Fitting a nanobody to an archaeal DUF91 domain-containing protein

How can a binder cover a helix whose hydrophobic side chains lie among charged ones? This site on an archaeal DUF91 domain-containing protein poses that problem, with a neighboring strand and the start of the chain also within reach.

Target sequence: MNREKELLYRFIATKRIRGKWMREVPINRLNGKDPWENCLGFRIDAVCIALDGTLWLIEVKRELTRELLGQILTDSYLVHSKHRKAVIVDEVDQQMEEIFRHFDIEVFEV

Starting nanobody: QVQLVESGGGLVQPGGSLRLSCAASGFTLRKYLTYWVRQAPGKGPEWLSHMSEGTNETKYTDSVKGRFTISRDNAKNTLYLQMNSLKPDDTAVYYCVALDTNTLSFPYWGQGTQVTVSS

Predicted complex (target, then binder):
């Protein structure tokens, strides 16, 4: 099992966000059905429809990086429905965490 | 009815050994990703070890590597944690956790068993 799967499964097991979890979700699946819609073929590492109805878009990495920030912001831009953003990481740099939170991205260390 | 029940905790001297058991009912443990997790007073949960569903693939956190061994007896539907060379820092409540990686819903937790390592 690769490290990103390991982090995701550990986070799910914590029950910090409870709901219906799905992995490797194509963005067009979240935007409803349109045969001509093109979301650049992107997929999100994980999505959770929480018990309170909140749609969570989640990317998983070992650490907070500029690439991770770009990835989650791109996902968020392409998803039409109201949603929240989060990242799940192994290690947290405090300065990077402040940047992510500035963009309204929750940071979960597992 | 799904249930995980831990047992085998207790008081032990430093350097001693214990074997924890986690008996599962209501589901087949081999089909689940399983963990041992401990929580010491004043600390966050520590994810010690896991065993992947369907295989014998195991991983350990550095603090227990070489001292603790996770195993599963499929006939008894039971997960084990063999703990050797116990230290006072191992004092915690130990939980087993099971997650169905196909549905990713309803992670099951046992109620925990106390392990106390003290002279």
């Amino acid at each position: 099992m690769n490290r990103e799967k390991e982090l995701l499964y550990r986070f799910i097991a914590t029950k910090r966000i409870r709901g219906k979890w799905m992995r490797e979700v194509p963005i067009n699946r979240l935007n409803g059905k349109d045969p001509w819609e093109n979301c650049l073929g992107f997929r999100i590492d994980a999505v959770c429809i929480a018990l309170d109805g909140t749609l969570w878009l989640i990317e998983v990495k070992r650490e907070l990086t500029r690439e991770l920030l770009g990835q989650i912001l791109t996902d968020s831009y392409l998803v039409h429905s109201k949603h929240r953003k989060a990242v799940i990481v192994d290690e947290v740099d405090q300065q990077m965490e402040e940047i992510f939170r500035h963009f309204d991205i929750e940071v979960f260390e597992v | 009815q799904v249930q995980l029940v831990e047992s085998g905790g207790g008081l032990v001297q430093p350097g001693g050994s214990l074997r924890l058991s986690c008996a599962a009912s209501g589901f087949t443990l081999r089909k689940y990703l399983t963990y041992w997790v401990r929580q010491a007073p004043g600390k966050g949960p520590e994810w010690l070890s896991h065993m992947s569903e369907g295989t014998n693939e195991t991983k350990y956190t550095d603090s227990v590597k070489g001292r603790f061994t996770i195993s599963r007896d499929n006939a008894k539907n039971t997960l084990y944690l063999q703990m050797n060379s116990l230290k006072p820092d191992d004092t915690a409540v130990y939980y087993c956790v099971a997650l169905d990686t196909n549905t990713l819903s309803f992670p099951y937790w046992g109620q925990g068993t106390q392990v106390t390592v003290s002279s």

Numbering is sequential along each chain, not by an antibody scheme. All structures and binding changes here are computational predictions rather than observations.

The target's helix presents E6, Y9, R10, I12 and A13, flanked by M1 and K15, while the strand supplies W21 and R23. The nanobody meets them with its framework and its three binding loops, CDR1 to CDR3. Each candidate makes substitutions in the running best, initially the starting nanobody.

1. Problem: What does L104Y in CDR3 do? Solution: It is predicted to weaken binding greatly. The leucine nestles among target Y9, I12, W21 and R23, between helix and strand. Tyrosine may be too bulky there, though the candidate has no reliable structure to confirm this.

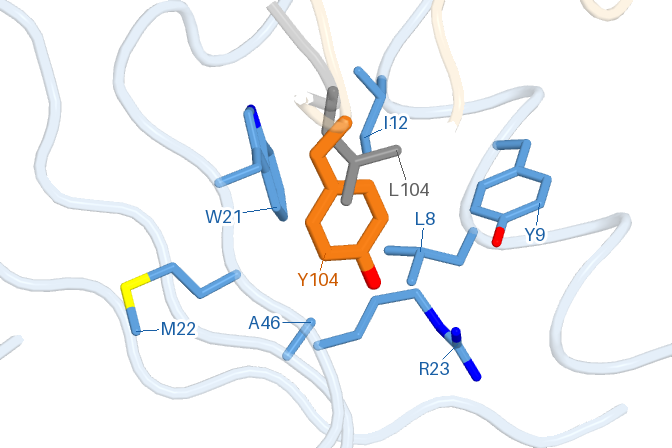
L104Y overlaid on the earlier pose near target Y9, I12, W21 and R23, with the old side chain gray, the new orange and the target blue. Only one of the repeated predictions is pictured each time, with dashes for its possible hydrogen bonds; the discussion ignores those that don't recur across predictions.

2. Problem: How do Y35D in CDR1 and H50R in CDR2 fare together? Solution: The pair is predicted to be deleterious. Binder Y35 only grazes target Y9, R10 and A13, while binder H50 rests against target M1 and E6. The new charges cannot be placed reliably, and neither can be blamed alone.

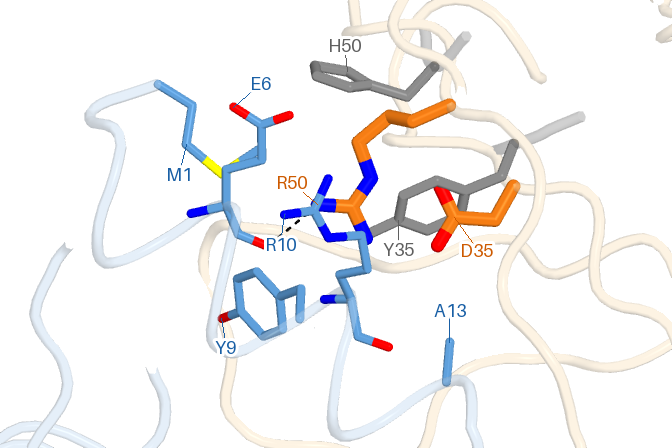
Y35D and H50R with target M1, E6, Y9, R10 and A13.

3. Problem: What follows from L99V and T103P, both in CDR3? Solution: Predicted affinity falls sharply. Originally, the leucine lies against target Y9 and I12, and the threonine brushes target W21. The new arrangement is uncertain, but valine may lack reach, or proline may distort the loop.

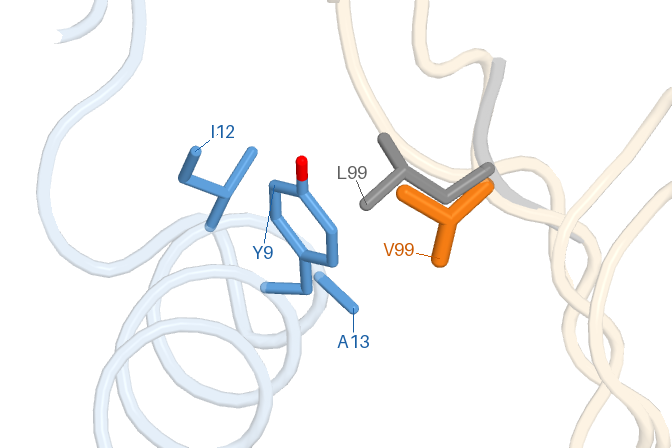
L99V overlaid on the earlier pose beside target Y9, I12 and A13.

4. Problem: What about L104R? Solution: It is predicted to be highly damaging. No dependable binding mode emerges. Arginine would bring a positive charge into the leucine's largely hydrophobic niche, beside target R23, which plausibly repels it.

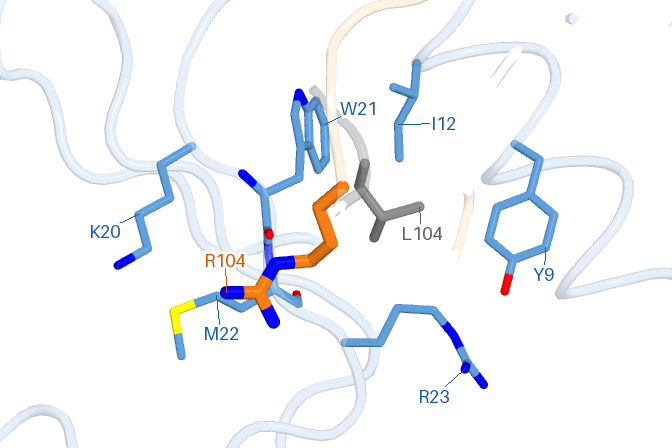
L104R overlaid on the earlier pose among target Y9, I12, W21 and R23.

5. Problem: What happens with K31D in CDR1 and S52E in CDR2? Solution: Predicted affinity rises sharply, and this candidate becomes the running best. Where serine has no lasting contact, glutamate lies against target M1 and hydrogen-bonds to its backbone. Neither residue at binder position 31 steadily touches the target. S52E therefore offers the visible explanation, but the two effects are not separated.

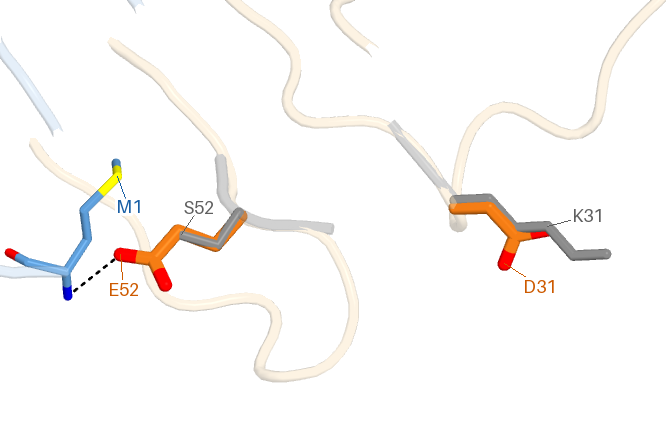
S52E and K31D with target M1.

6. Problem: How does E52Y combined with L104G compare? Solution: It is predicted to be strongly deleterious. Glycine removes the side chain that spans the target's helix and strand, and tyrosine replaces the glutamate bonded to target M1. Either could matter, and the complex is too uncertain to say which.

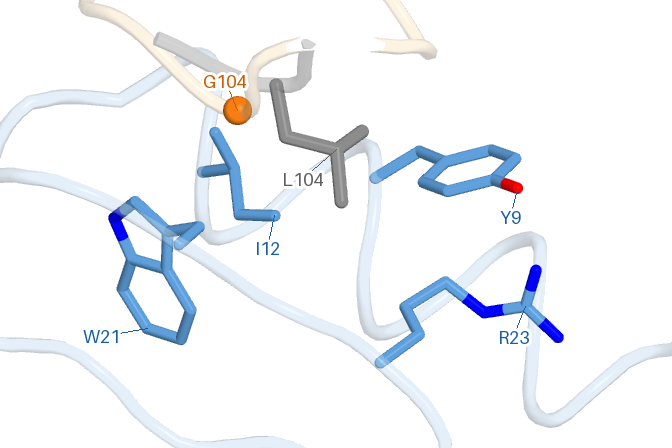
L104G overlaid on the earlier pose with target Y9, I12, W21 and R23.

7. Problem: What comes of E52P plus T101V in CDR3? Solution: They are predicted to weaken binding substantially, with no trustworthy structure. Proline cannot reproduce the glutamate side chain's hydrogen bonding, and valine removes a hydroxyl from the residue resting on target Y9. Both losses may contribute.

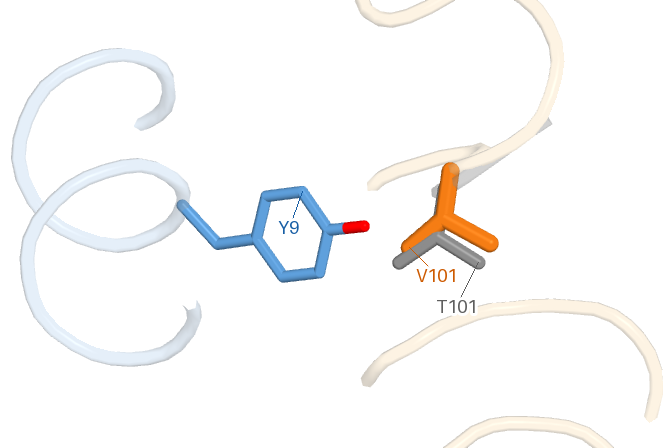
T101V beside target Y9.

8. Problem: What is the effect of P107V in CDR3? Solution: It is predicted to be beneficial, and joins K31D and S52E in the running best. Like proline, valine contacts target A13 and K15 and hydrogen-bonds through its backbone to K15. These unchanged contacts do not explain the gain; perhaps opening the proline ring lets the loop settle better.

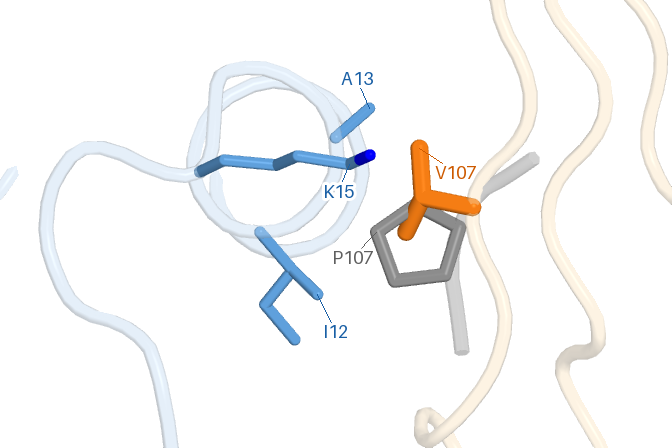
P107V with target I12, A13 and K15.

9. Problem: How does the nanobody respond to L33H in CDR1 with L99I? Solution: Predicted affinity falls steeply. Histidine keeps the leucine's contact with target Y9 but trades M1 for a hydrogen bond to target E6, which binder Y35 now also engages. Binder I99 retains target Y9 and, along with binder V107, gains target I12. However, binder H50 loses target M1, and binder K59 loses its packing and salt bridge with target E6. The losses may outweigh the additions.

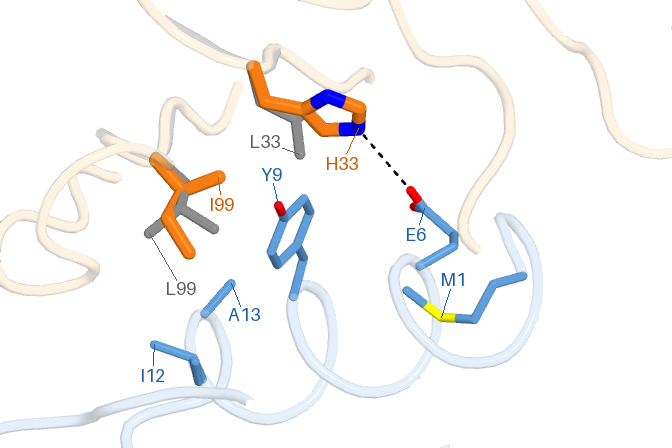
L33H and L99I with target M1, E6, Y9 and I12.

10. Problem: What does L99Y do alone? Solution: It is predicted to be severely damaging. The leucine sits against target Y9, and a larger aromatic side chain may crowd the helix, although its actual placement is unresolved.

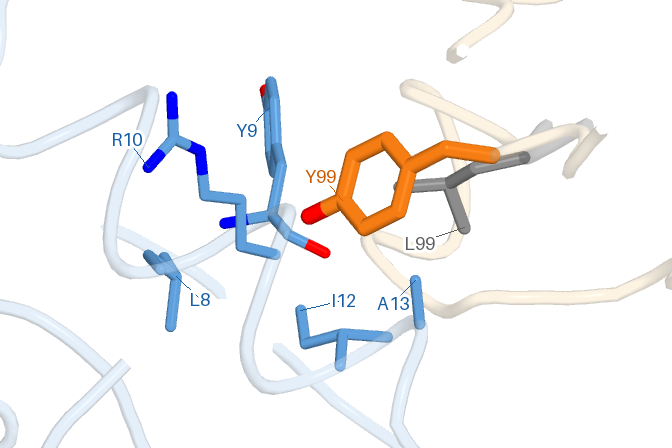
L99Y overlaid on the earlier pose near target Y9, I12 and A13.

11. Problem: How does V107K fare? Solution: It is predicted to weaken binding greatly, leaving no convincing complex. Valine offers a compact, uncharged surface to target A13 and K15. Lysine is longer and may be repelled by the target's own lysine.

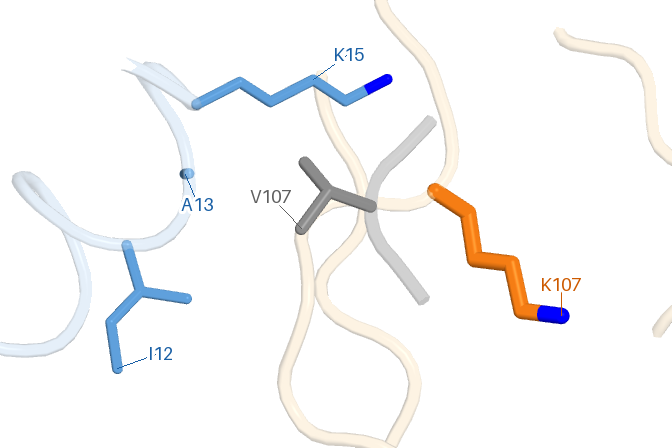
V107K overlaid on the earlier pose beside target I12, A13 and K15.

12. Problem: What if L33H is paired with E52P? Solution: The combination is predicted to be deleterious. Proline gives up the glutamate's hold on target M1, and histidine again leaves M1 and bonds to target E6. As in candidate 9, binder Y35 gains target E6, binder K59 loses it, and binder H50 loses target M1. The repetition suggests that the shared L33H drives this rearrangement.

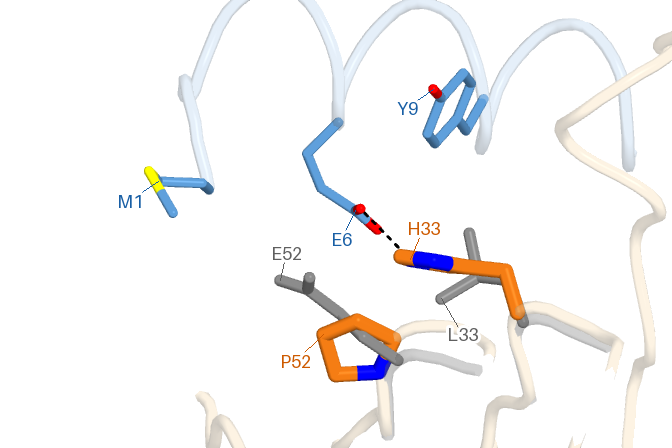
L33H and E52P with target M1, E6 and Y9.

13. Problem: What results from E52H alone? Solution: Predicted affinity falls. Histidine still touches target M1 but lacks the hydrogen bond to its backbone, and a new contact between binder V107 and target I12 does not compensate. The glutamate's bond, or its negative charge near the target's amino terminus, seems to matter beyond simple packing.

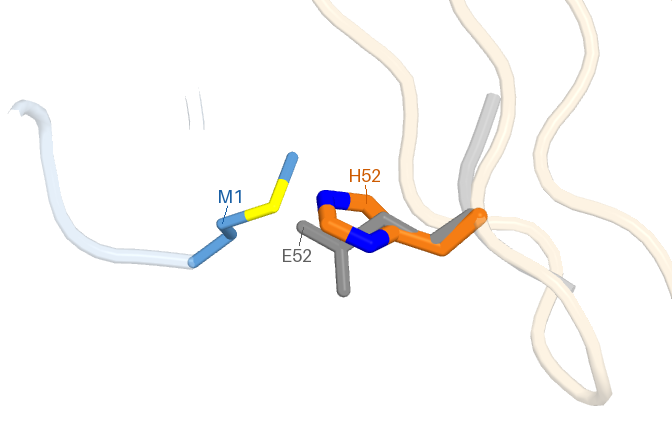
E52H beside target M1.

14. Problem: What is the effect of Y35G? Solution: It is predicted to be strongly deleterious, with no reliable docking. The tyrosine only skims target Y9 and R10, so direct contacts explain little. Its ring may instead support neighboring binder residues, which would also fit candidate 2.

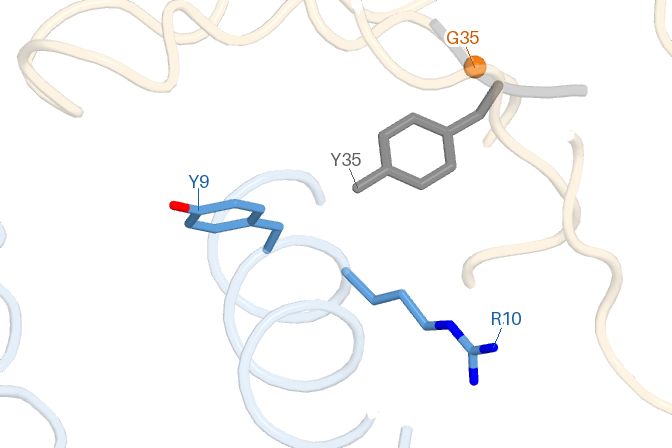
Y35G with target Y9 and R10.

15. Problem: How does T101N compare with the running best? Solution: It is predicted to weaken binding. Threonine and asparagine both rest on target Y9, so the contacts leave the result unexplained. Threonine's compact shape may simply suit the ring or the loop better.

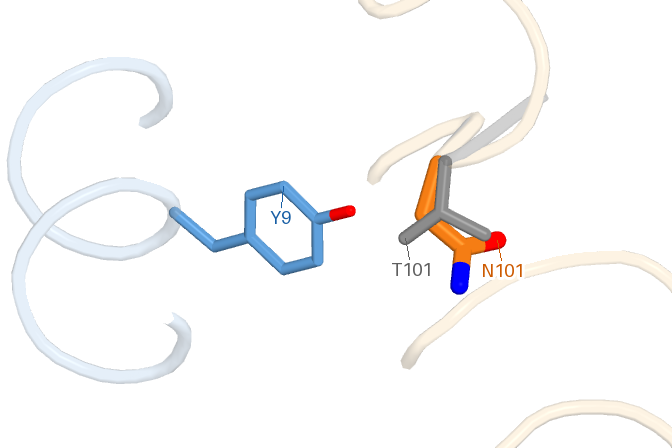
T101N beside target Y9.

16. Problem: What does H50L change? Solution: Predicted affinity falls. Leucine preserves the histidine's contacts with target M1 and E6, and binder V107 gains target I12. Binder K59 gains a hydrogen bond to the backbone of target M1 but stops packing against E6. Histidine may be the better neighbor for that acidic residue because it is polar yet compact.

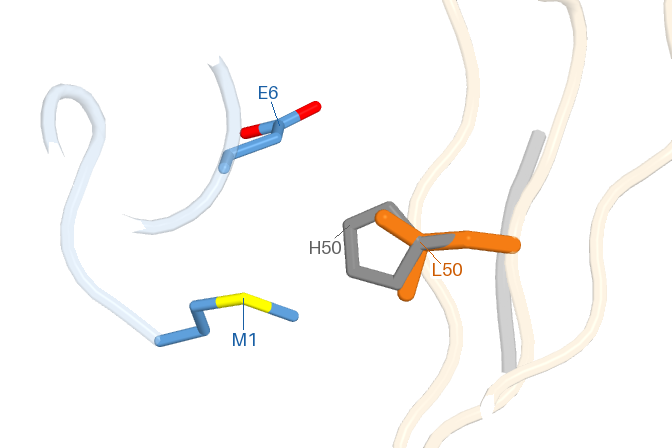
H50L with target M1 and E6.

17. Problem: What happens when E52V accompanies V107F? Solution: The pair is predicted to be highly damaging. Valine's side chain cannot hydrogen-bond to target M1, and phenylalanine may crowd target A13 and K15. Without a credible structure, both explanations remain tentative.

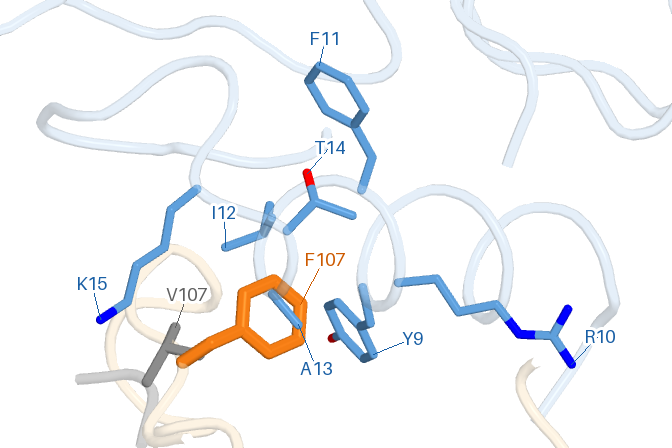
V107F overlaid on the earlier pose near target I12, A13, T14 and K15.

The overall best is candidate 8, carrying K31D, S52E and P107V. It is predicted to bind far more strongly than the starting nanobody, with moderate confidence in the modelled interface.

Final sequence: QVQLVESGGGLVQPGGSLRLSCAASGFTLRDYLTYWVRQAPGKGPEWLSHMEEGTNETKYTDSVKGRFTISRDNAKNTLYLQMNSLKPDDTAVYYCVALDTNTLSFVYWGQGTQVTVSS

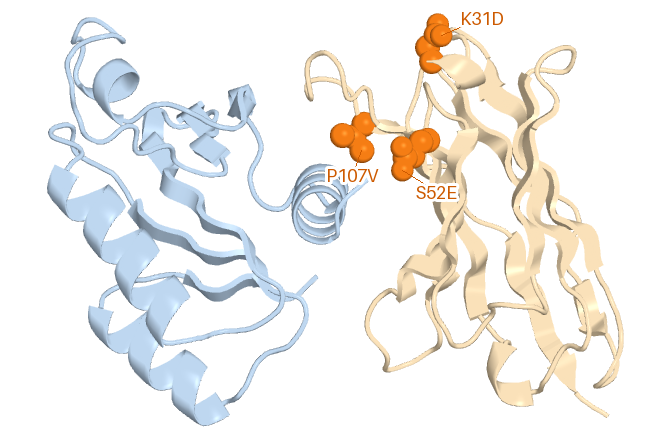
The final complex, with the target pale blue, the binder pale orange and the substituted side chains as orange spheres.

What does this target want from a binder? The predictions favor modestly sized hydrophobic side chains along its helix: binder L33 and L99 against target Y9, binder L104 between helix and strand, and binder V107 beside target A13 and K15. Binder T101 adds a small polar neighbor for target Y9. The framework's W47 and W109 also meet the helix around target A13, though neither is varied.

Near the start of the target chain, the predictions favor polar partners: binder E52 bonding to the backbone of target M1, binder H50 against target M1 and E6, and binder K59 forming a salt bridge with E6, despite the like charge of target R3 nearby. They argue against tyrosine at binder positions 99 and 104, positive charge at 104 and 107, and removing the ring of binder Y35, however light its contact appears.